User: The target is an ACT domain-containing protein from Cyanophyceae.

Target sequence: MRQLLIQVPRGQGSQVLALAKQHRGANLTQIEAKSPEDAVDLVIAHVPNRQVEGLLDALETLPDLRLL

Starting nanobody, numbered sequentially along the chain: QVQLVESGGGSVQAGGSLRLSCAASGKTSRIYIVGWFRQAPGKEREGVAALNIRRGRTYYADSVKGRFTVSLDNAKNTVYLQMNSLKPEDTALYYCAADEYFSTSPLRPRYYGYWGQGTQVTVSA

The two are predicted to dock like this:
Amino acid sequence: MRQLLIQVPRGQGSQVLALAKQHRGANLTQIEAKSPEDAVDLVIAHVPNRQVEGLLDALETLPDLRLL
Amino acid sequence: QVQLVESGGGSVQAGGSLRLSCAASGKTSRIYIVGWFRQAPGKEREGVAALNIRRGRTYYADSVKGRFTVSLDNAKNTVYLQMNSLKPEDTALYYCAADEYFSTSPLRPRYYGYWGQGTQVTVSA
Repeated sequence: MRQLLIQVPRGQGSQVLALAKQHRGANLTQIEAKSPEDAVDLVIAHVPNRQVEGLLDALETLPDLRLL
Repeated sequence: QVQLVESGGGSVQAGGSLRLSCAASGKTSRIYIVGWFRQAPGKEREGVAALNIRRGRTYYADSVKGRFTVSLDNAKNTVYLQMNSLKPEDTALYYCAADEYFSTSPLRPRYYGYWGQGTQVTVSA
């Protein structure tokens, strides 16, 4: 399992949660947060190591996403 | 810290080619992505090309697709921008940038924490 910390624009967190679940994500948490520039959603997910690359491929379709 | 030094800029006639280099030094093992940006007088800085080193993906602005190629020389810790079929509108100050984190918007300058000083590219008609 690899822990992923994913930052997206506020309102996009539910899409990230759905993609993480499709990739066997566990311990899924969404937090509303602020960065100095923007309102964001912070998503915490634990994903099996062999699922990580597939999840990253799926996340490429979401603009302004950062993996911390 | 990471230092980035661009080279290879210059003047060329339209239709010509140039290769820009971005040499990285310091703690380069944590770099995830390298991007090329450019700024022409009176315009905002724009993303040109990027290379995700960890995943081996490349990204190009529509205006340069098919003409520009980004590549990596691992042995030299150097990223290149091969610019072919150059046009006067490619005239700009070109910057190399790098960051330690994955981003799905690799042509946006706001997501880059390390920047070079820039190298001038001038394309005459």

Reply: All structures and effects on binding here are computational predictions rather than measurements.

User: Binder Tyr101, in CDR3, rests against target Arg66 and Leu68. Estimate whether p.Tyr101Asp improves, impairs or maintains binding.

Reply: It likely impairs binding, and the model cannot place this mutant reliably. Aspartate might seem a good partner for Arg66, but it probably cannot replace the ring's nonpolar surface against Leu68.

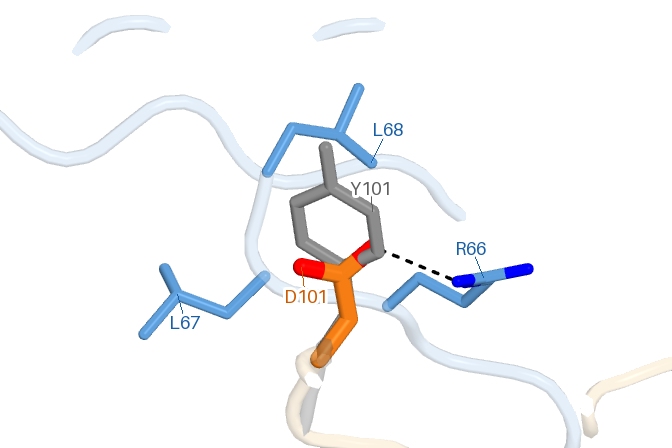
Close-up of p.Tyr101Asp with target Arg66, Leu67 and Leu68, showing the old side chain in gray, the new in orange and target residues in blue. Only one of the repeated predictions is pictured each time, with dashes for its possible hydrogen bonds; only those that persist from model to model count as bonds in the text.

User: Binder Asp99, in CDR3, forms a salt bridge with target Arg66. Rate p.Asp99Pro as positive, negative or null for affinity.

Reply: Strongly negative, most likely. No dependable binding arrangement emerges. Proline removes the charge that pairs with Arg66 and may also distort the loop.

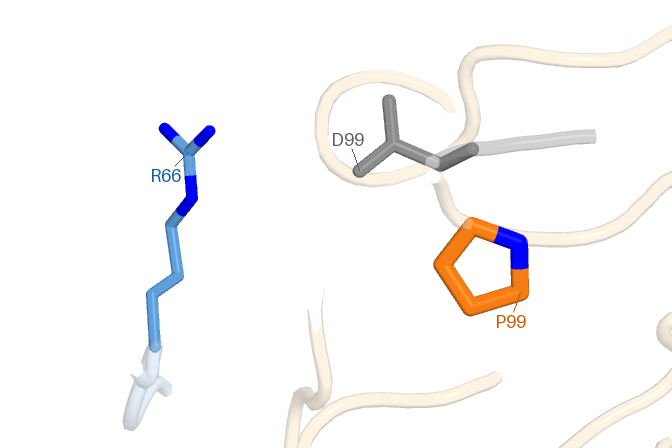
Close-up of p.Asp99Pro with target Arg66.

User: Binder Arg57, in CDR2, makes salt bridges to target Asp57 and Glu60. Should p.Arg57Lys bind worse than the parent sequence?

Reply: No, it should bind about as well, and the parent sequence stays. Lysine pairs only with target Asp57, but keeping a positive charge beside this acidic helix seems sufficient.

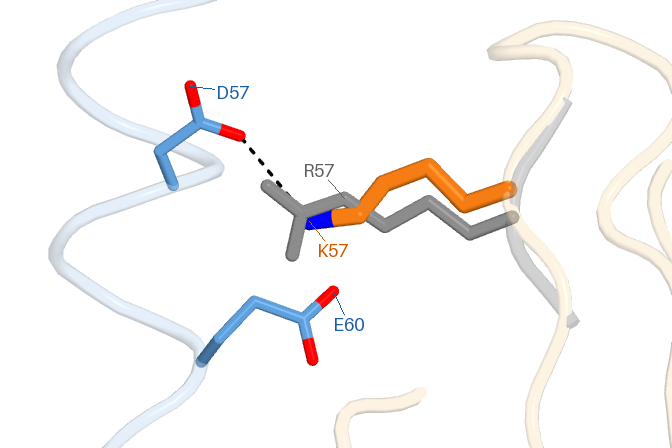
Close-up of p.Arg57Lys with target Asp57 and Glu60.

User: Binder Ser105, in CDR3, hydrogen-bonds to the side chain and backbone of target Asp64. What would you anticipate from p.Ser105Asn?

Reply: A decline in predicted binding, with the complex left uncertain. Asparagine can also form hydrogen bonds, but may be too large to fit where serine does.

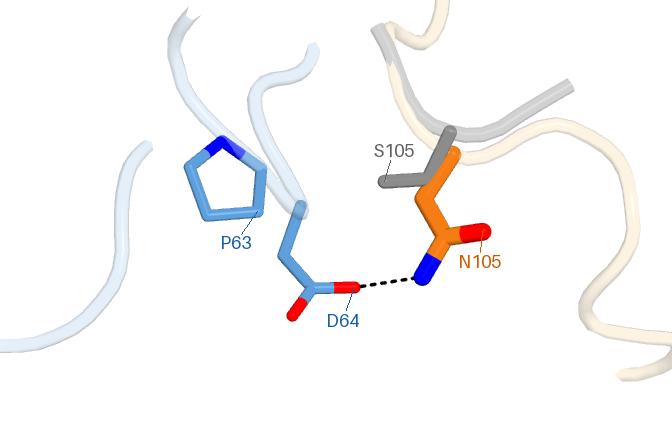
Close-up of p.Ser105Asn with target Pro63 and Asp64.

User: Binder Tyr111, in CDR3, hydrogen-bonds to target Asp64 and lies against both it and Arg66. Imagine a mutant differing only by p.Tyr111Ala. How would its affinity compare?

Reply: Predicted affinity is much lower, and the model finds no convincing fit. Alanine lacks both the ring and the hydroxyl, so packing and hydrogen bonding are presumably lost together.

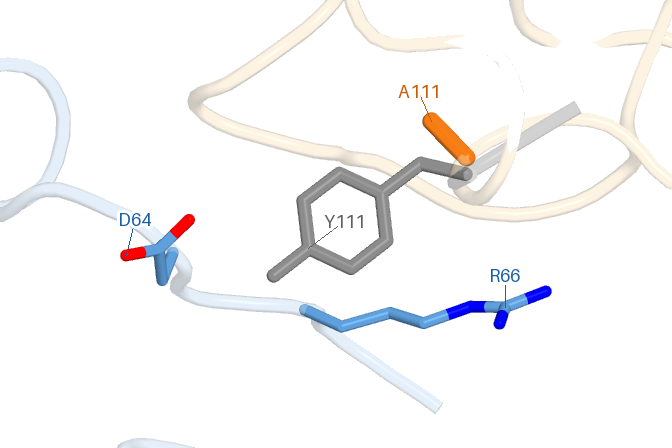
Close-up of p.Tyr111Ala with target Asp64 and Arg66.

User: Binder Tyr32, in CDR1, only grazes target Leu56. Is p.Tyr32Phe likely to improve, impair or maintain binding?

Reply: It likely maintains binding and is not carried forward. Phenylalanine makes no lasting target contact, while binder Ser103 gains a hydrogen bond to the target's Leu65 backbone. The tyrosine hydroxyl appears dispensable.

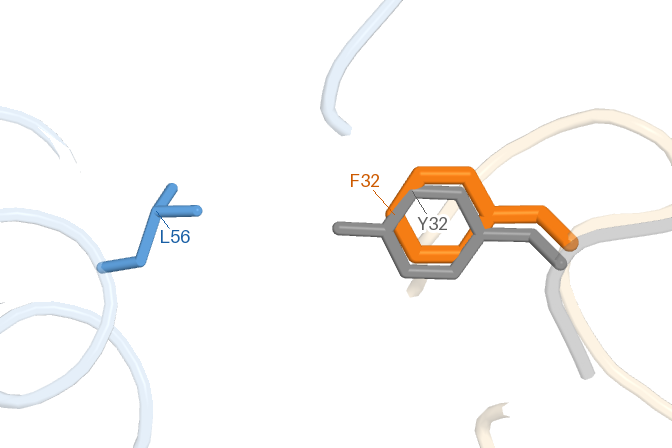
Close-up of p.Tyr32Phe with target Leu56.

User: Binder Phe102, in CDR3, sits against target Glu60, Leu65 and Leu67, with a main-chain hydrogen bond to Leu67. How do you rate p.Phe102Trp for affinity?

Reply: Positive, most likely, and this mutant becomes the parent sequence. Tryptophan keeps the main-chain bond and the packing with Glu60 and Leu67, trading Leu65 for Leu56. Binder Ser103 also bonds to the target's Leu65 backbone. The larger ring probably fills this leucine-rich patch better.

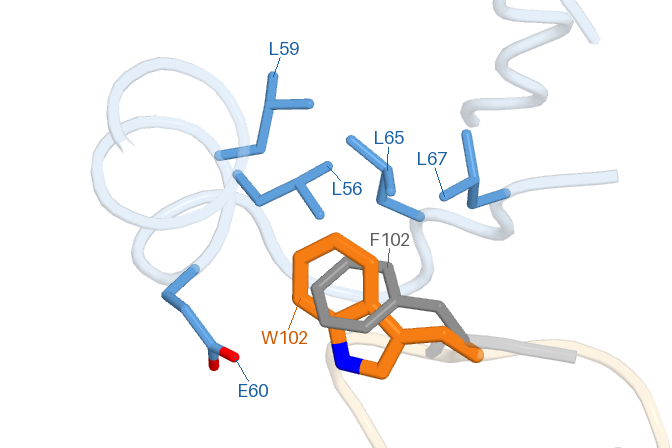
Close-up of p.Phe102Trp with target Leu56, Leu59, Glu60, Leu65 and Leu67.

User: In this new parent sequence, binder Tyr101 leans on target Leu68. Should p.Tyr101Phe weaken binding?

Reply: No, predicted binding is about the same, so tyrosine stays. Phenylalanine also meets Leu68. Together with the aspartate result, this suggests that the ring matters more than the hydroxyl.

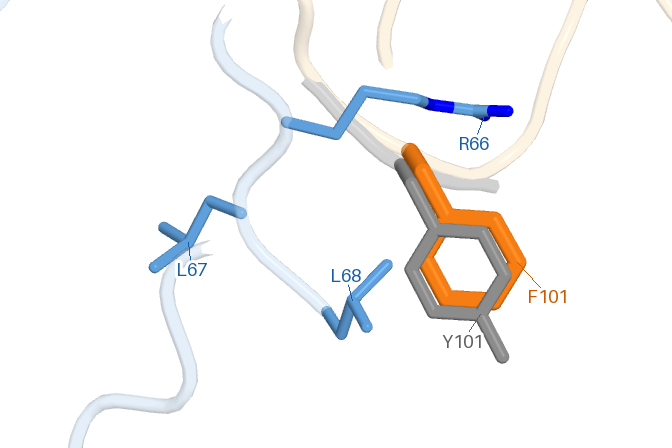
Close-up of p.Tyr101Phe with target Arg66, Leu67 and Leu68.

User: Binder Arg57 now lies along target Glu60 and forms a salt bridge with it. What do you expect from p.Arg57Phe?

Reply: A predicted decline. Phenylalanine still touches Glu60 but cannot pair with its charge. Binder Arg55 loses its hydrogen bond to the target's Glu53 backbone, although binder Arg110 gains contact with target Glu37. Since lysine is tolerated here, the missing positive charge is the likely cause.

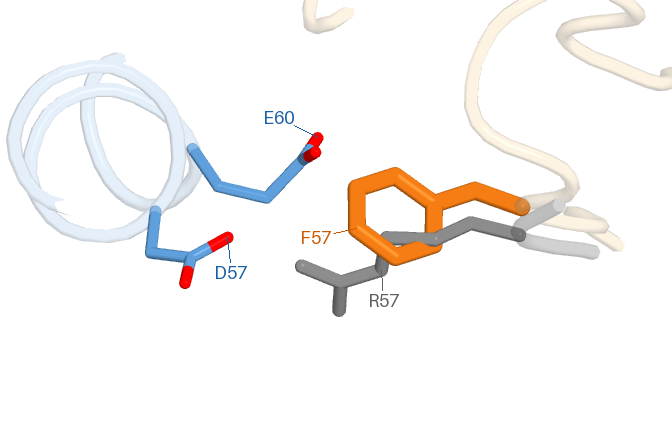
Close-up of p.Arg57Phe with target Asp57 and Glu60.

User: Binder Ser105 nestles against target Asp64 and hydrogen-bonds to its backbone. How would a mutant with p.Ser105Arg compare with the parent sequence?

Reply: Its expected affinity is far lower, with no reliable placement on the target. Arginine could complement Asp64 in charge but, as with asparagine, there is probably too little room.

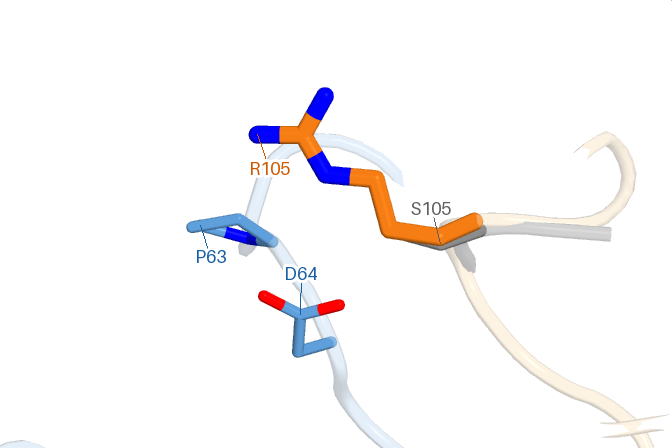
Close-up of p.Ser105Arg with target Pro63 and Asp64.

User: With Trp102 present, binder Tyr32 brushes target Leu56 and Leu67. Estimate the effect of p.Tyr32Phe in this setting.

Reply: It likely maintains binding, and the parent sequence is unchanged. Phenylalanine again has no persistent target contact, consistent with a position at the edge of the interface.

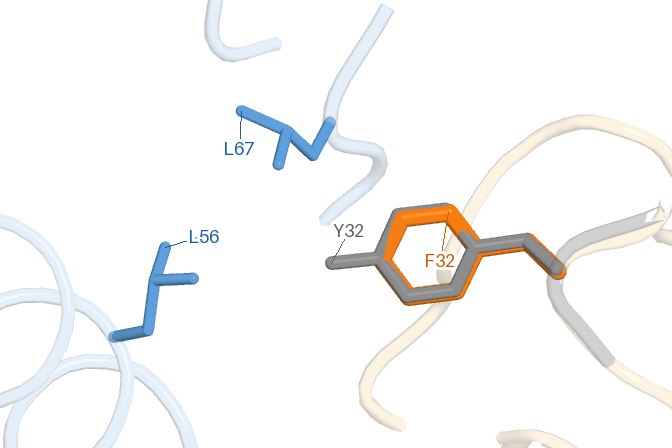
Close-up of p.Tyr32Phe with target Leu56 and Leu67.

User: Binder Trp102 covers target Leu56, Glu60 and Leu67 and shares a backbone hydrogen bond with Leu67. Is p.Trp102Met positive, negative or null for affinity?

Reply: Negative, most likely. Methionine holds on to Leu67 alone. Binder Ser103 loses its bond to target Leu65, and binder Ser105 its packing against target Asp64. A slim, flexible side chain seems unable to span this patch as a broad ring does.

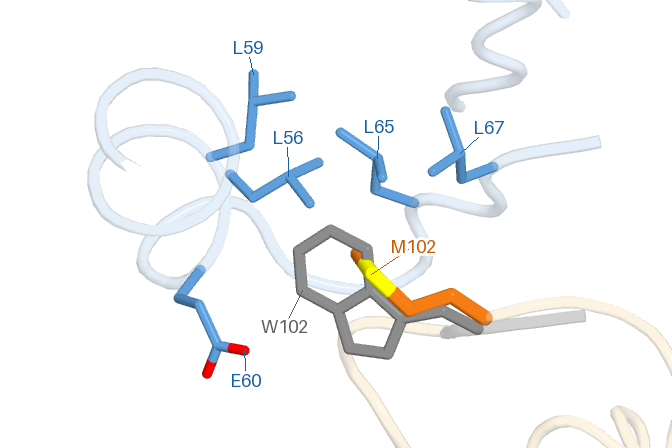
Close-up of p.Trp102Met with target Leu56, Leu59, Glu60, Leu65 and Leu67.

User: Binder Thr104, in CDR3, presses against target Glu60 and Leu65 and hydrogen-bonds to the backbones of Leu62, Asp64 and Leu65. Should p.Thr104Ser bind worse?

Reply: Yes, it is predicted to bind worse. Serine keeps those hydrogen bonds but no longer packs against Glu60. The binder's Ser103 bond and Ser105 packing also disappear, despite new contacts from Trp102 to target Leu59 and Arg66 and from Tyr111 to target Arg66. Threonine's methyl group probably helps seat the loop.

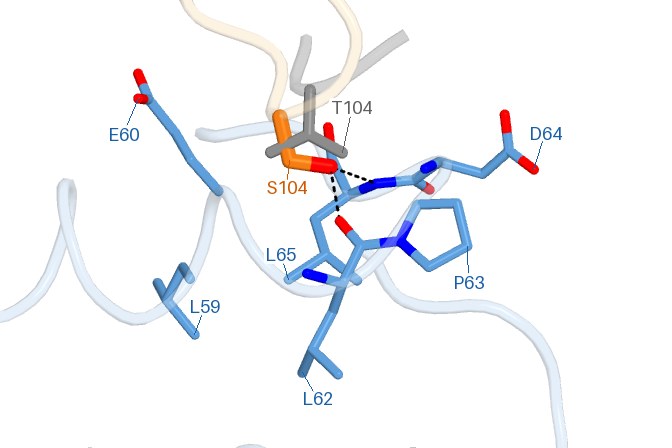
Close-up of p.Thr104Ser with target Leu59, Glu60, Leu62, Pro63, Asp64 and Leu65.

User: Binder Asp99 still pairs with target Arg66. What outcome would you anticipate for p.Asp99Trp?

Reply: A decline in computed binding. Tryptophan hardly reaches Arg66, binder Tyr111 stops packing against target Asp64, and binder Arg55 loses its bond to the target's Glu53 backbone. As with proline, losing the salt bridge is a plausible cause.

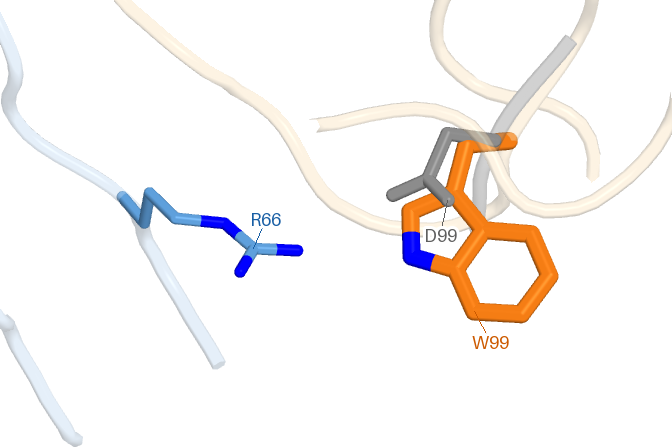
Close-up of p.Asp99Trp with target Arg66.

User: Binder Thr104 retains its packing and its hydrogen bonds to the backbones of target Leu62, Asp64 and Leu65. Imagine p.Thr104Met as the only replacement. How would affinity compare?

Reply: Predicted affinity is much lower, and the binder's position becomes uncertain. Methionine has no hydroxyl for the target's backbone and may be too long for the space, which would explain why it fares worse than serine.

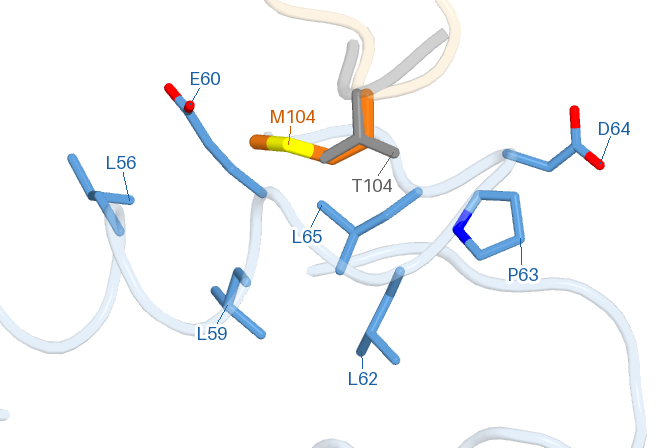
Close-up of p.Thr104Met with target Leu56, Leu59, Glu60, Leu62, Pro63, Asp64 and Leu65.

User: Binder Ser103, in CDR3, hydrogen-bonds to the backbone of target Leu65. Estimate whether p.Ser103Thr improves, impairs or maintains binding.

Reply: It likely improves binding, and the replacement joins the parent sequence. Threonine keeps the bond, and binder Trp102 gains contact with target Leu59. The branched side chain may steady the loop, though the contacts alone do not establish this.

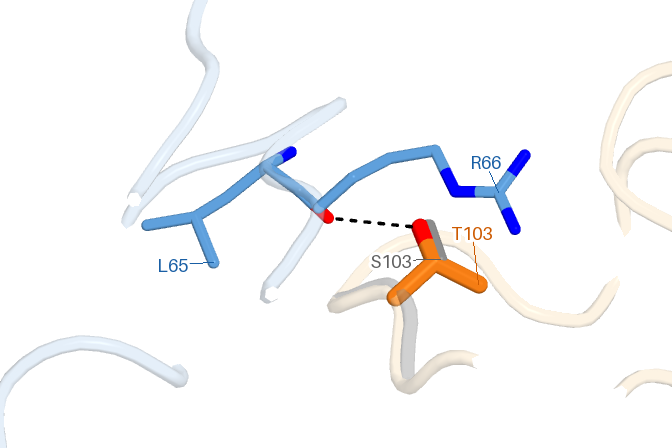
Close-up of p.Ser103Thr with target Leu65 and Arg66.

User: Which design is best overall?

Reply: The p.Phe102Trp/p.Ser103Thr mutant. It is predicted to bind far better than the starting nanobody, with moderate confidence in its modelled interface.

Final sequence: QVQLVESGGGSVQAGGSLRLSCAASGKTSRIYIVGWFRQAPGKEREGVAALNIRRGRTYYADSVKGRFTVSLDNAKNTVYLQMNSLKPEDTALYYCAADEYWTTSPLRPRYYGYWGQGTQVTVSA

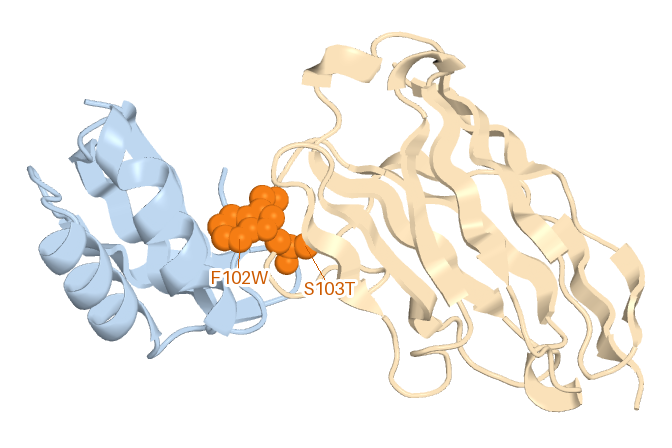
The whole final complex, with the target pale blue, the binder pale orange and the side chains that differ from the start as orange spheres.

User: What does this target want from a binder?

Reply: The predictions favor a CDR3 that combines nonpolar packing with hydrogen bonds to the target's backbone. Binder position 102 does best with a large aromatic, tryptophan, against target Leu56, Leu59, Leu65 and Leu67. Threonine is preferred at binder positions 103 and 104, and a small serine at 105 beside target Asp64. Binder position 101 suits an aromatic ring against target Leu68, while Tyr111 serves both target Asp64 and Arg66.

Around this core, the predictions favor complementary charges: binder Asp99 opposite target Arg66, and arginine or lysine at binder position 57 facing the acidic helix. Binder Arg55, Tyr59, Arg108 and Tyr111's neighbor Arg110 also make polar contacts, but their importance is untested.

The modelled results argue against removing the charge at binder positions 57 or 99, losing the ring at 101, 102 or 111, shrinking or lengthening Thr104, and enlarging Ser105, even with an apparently matching charge.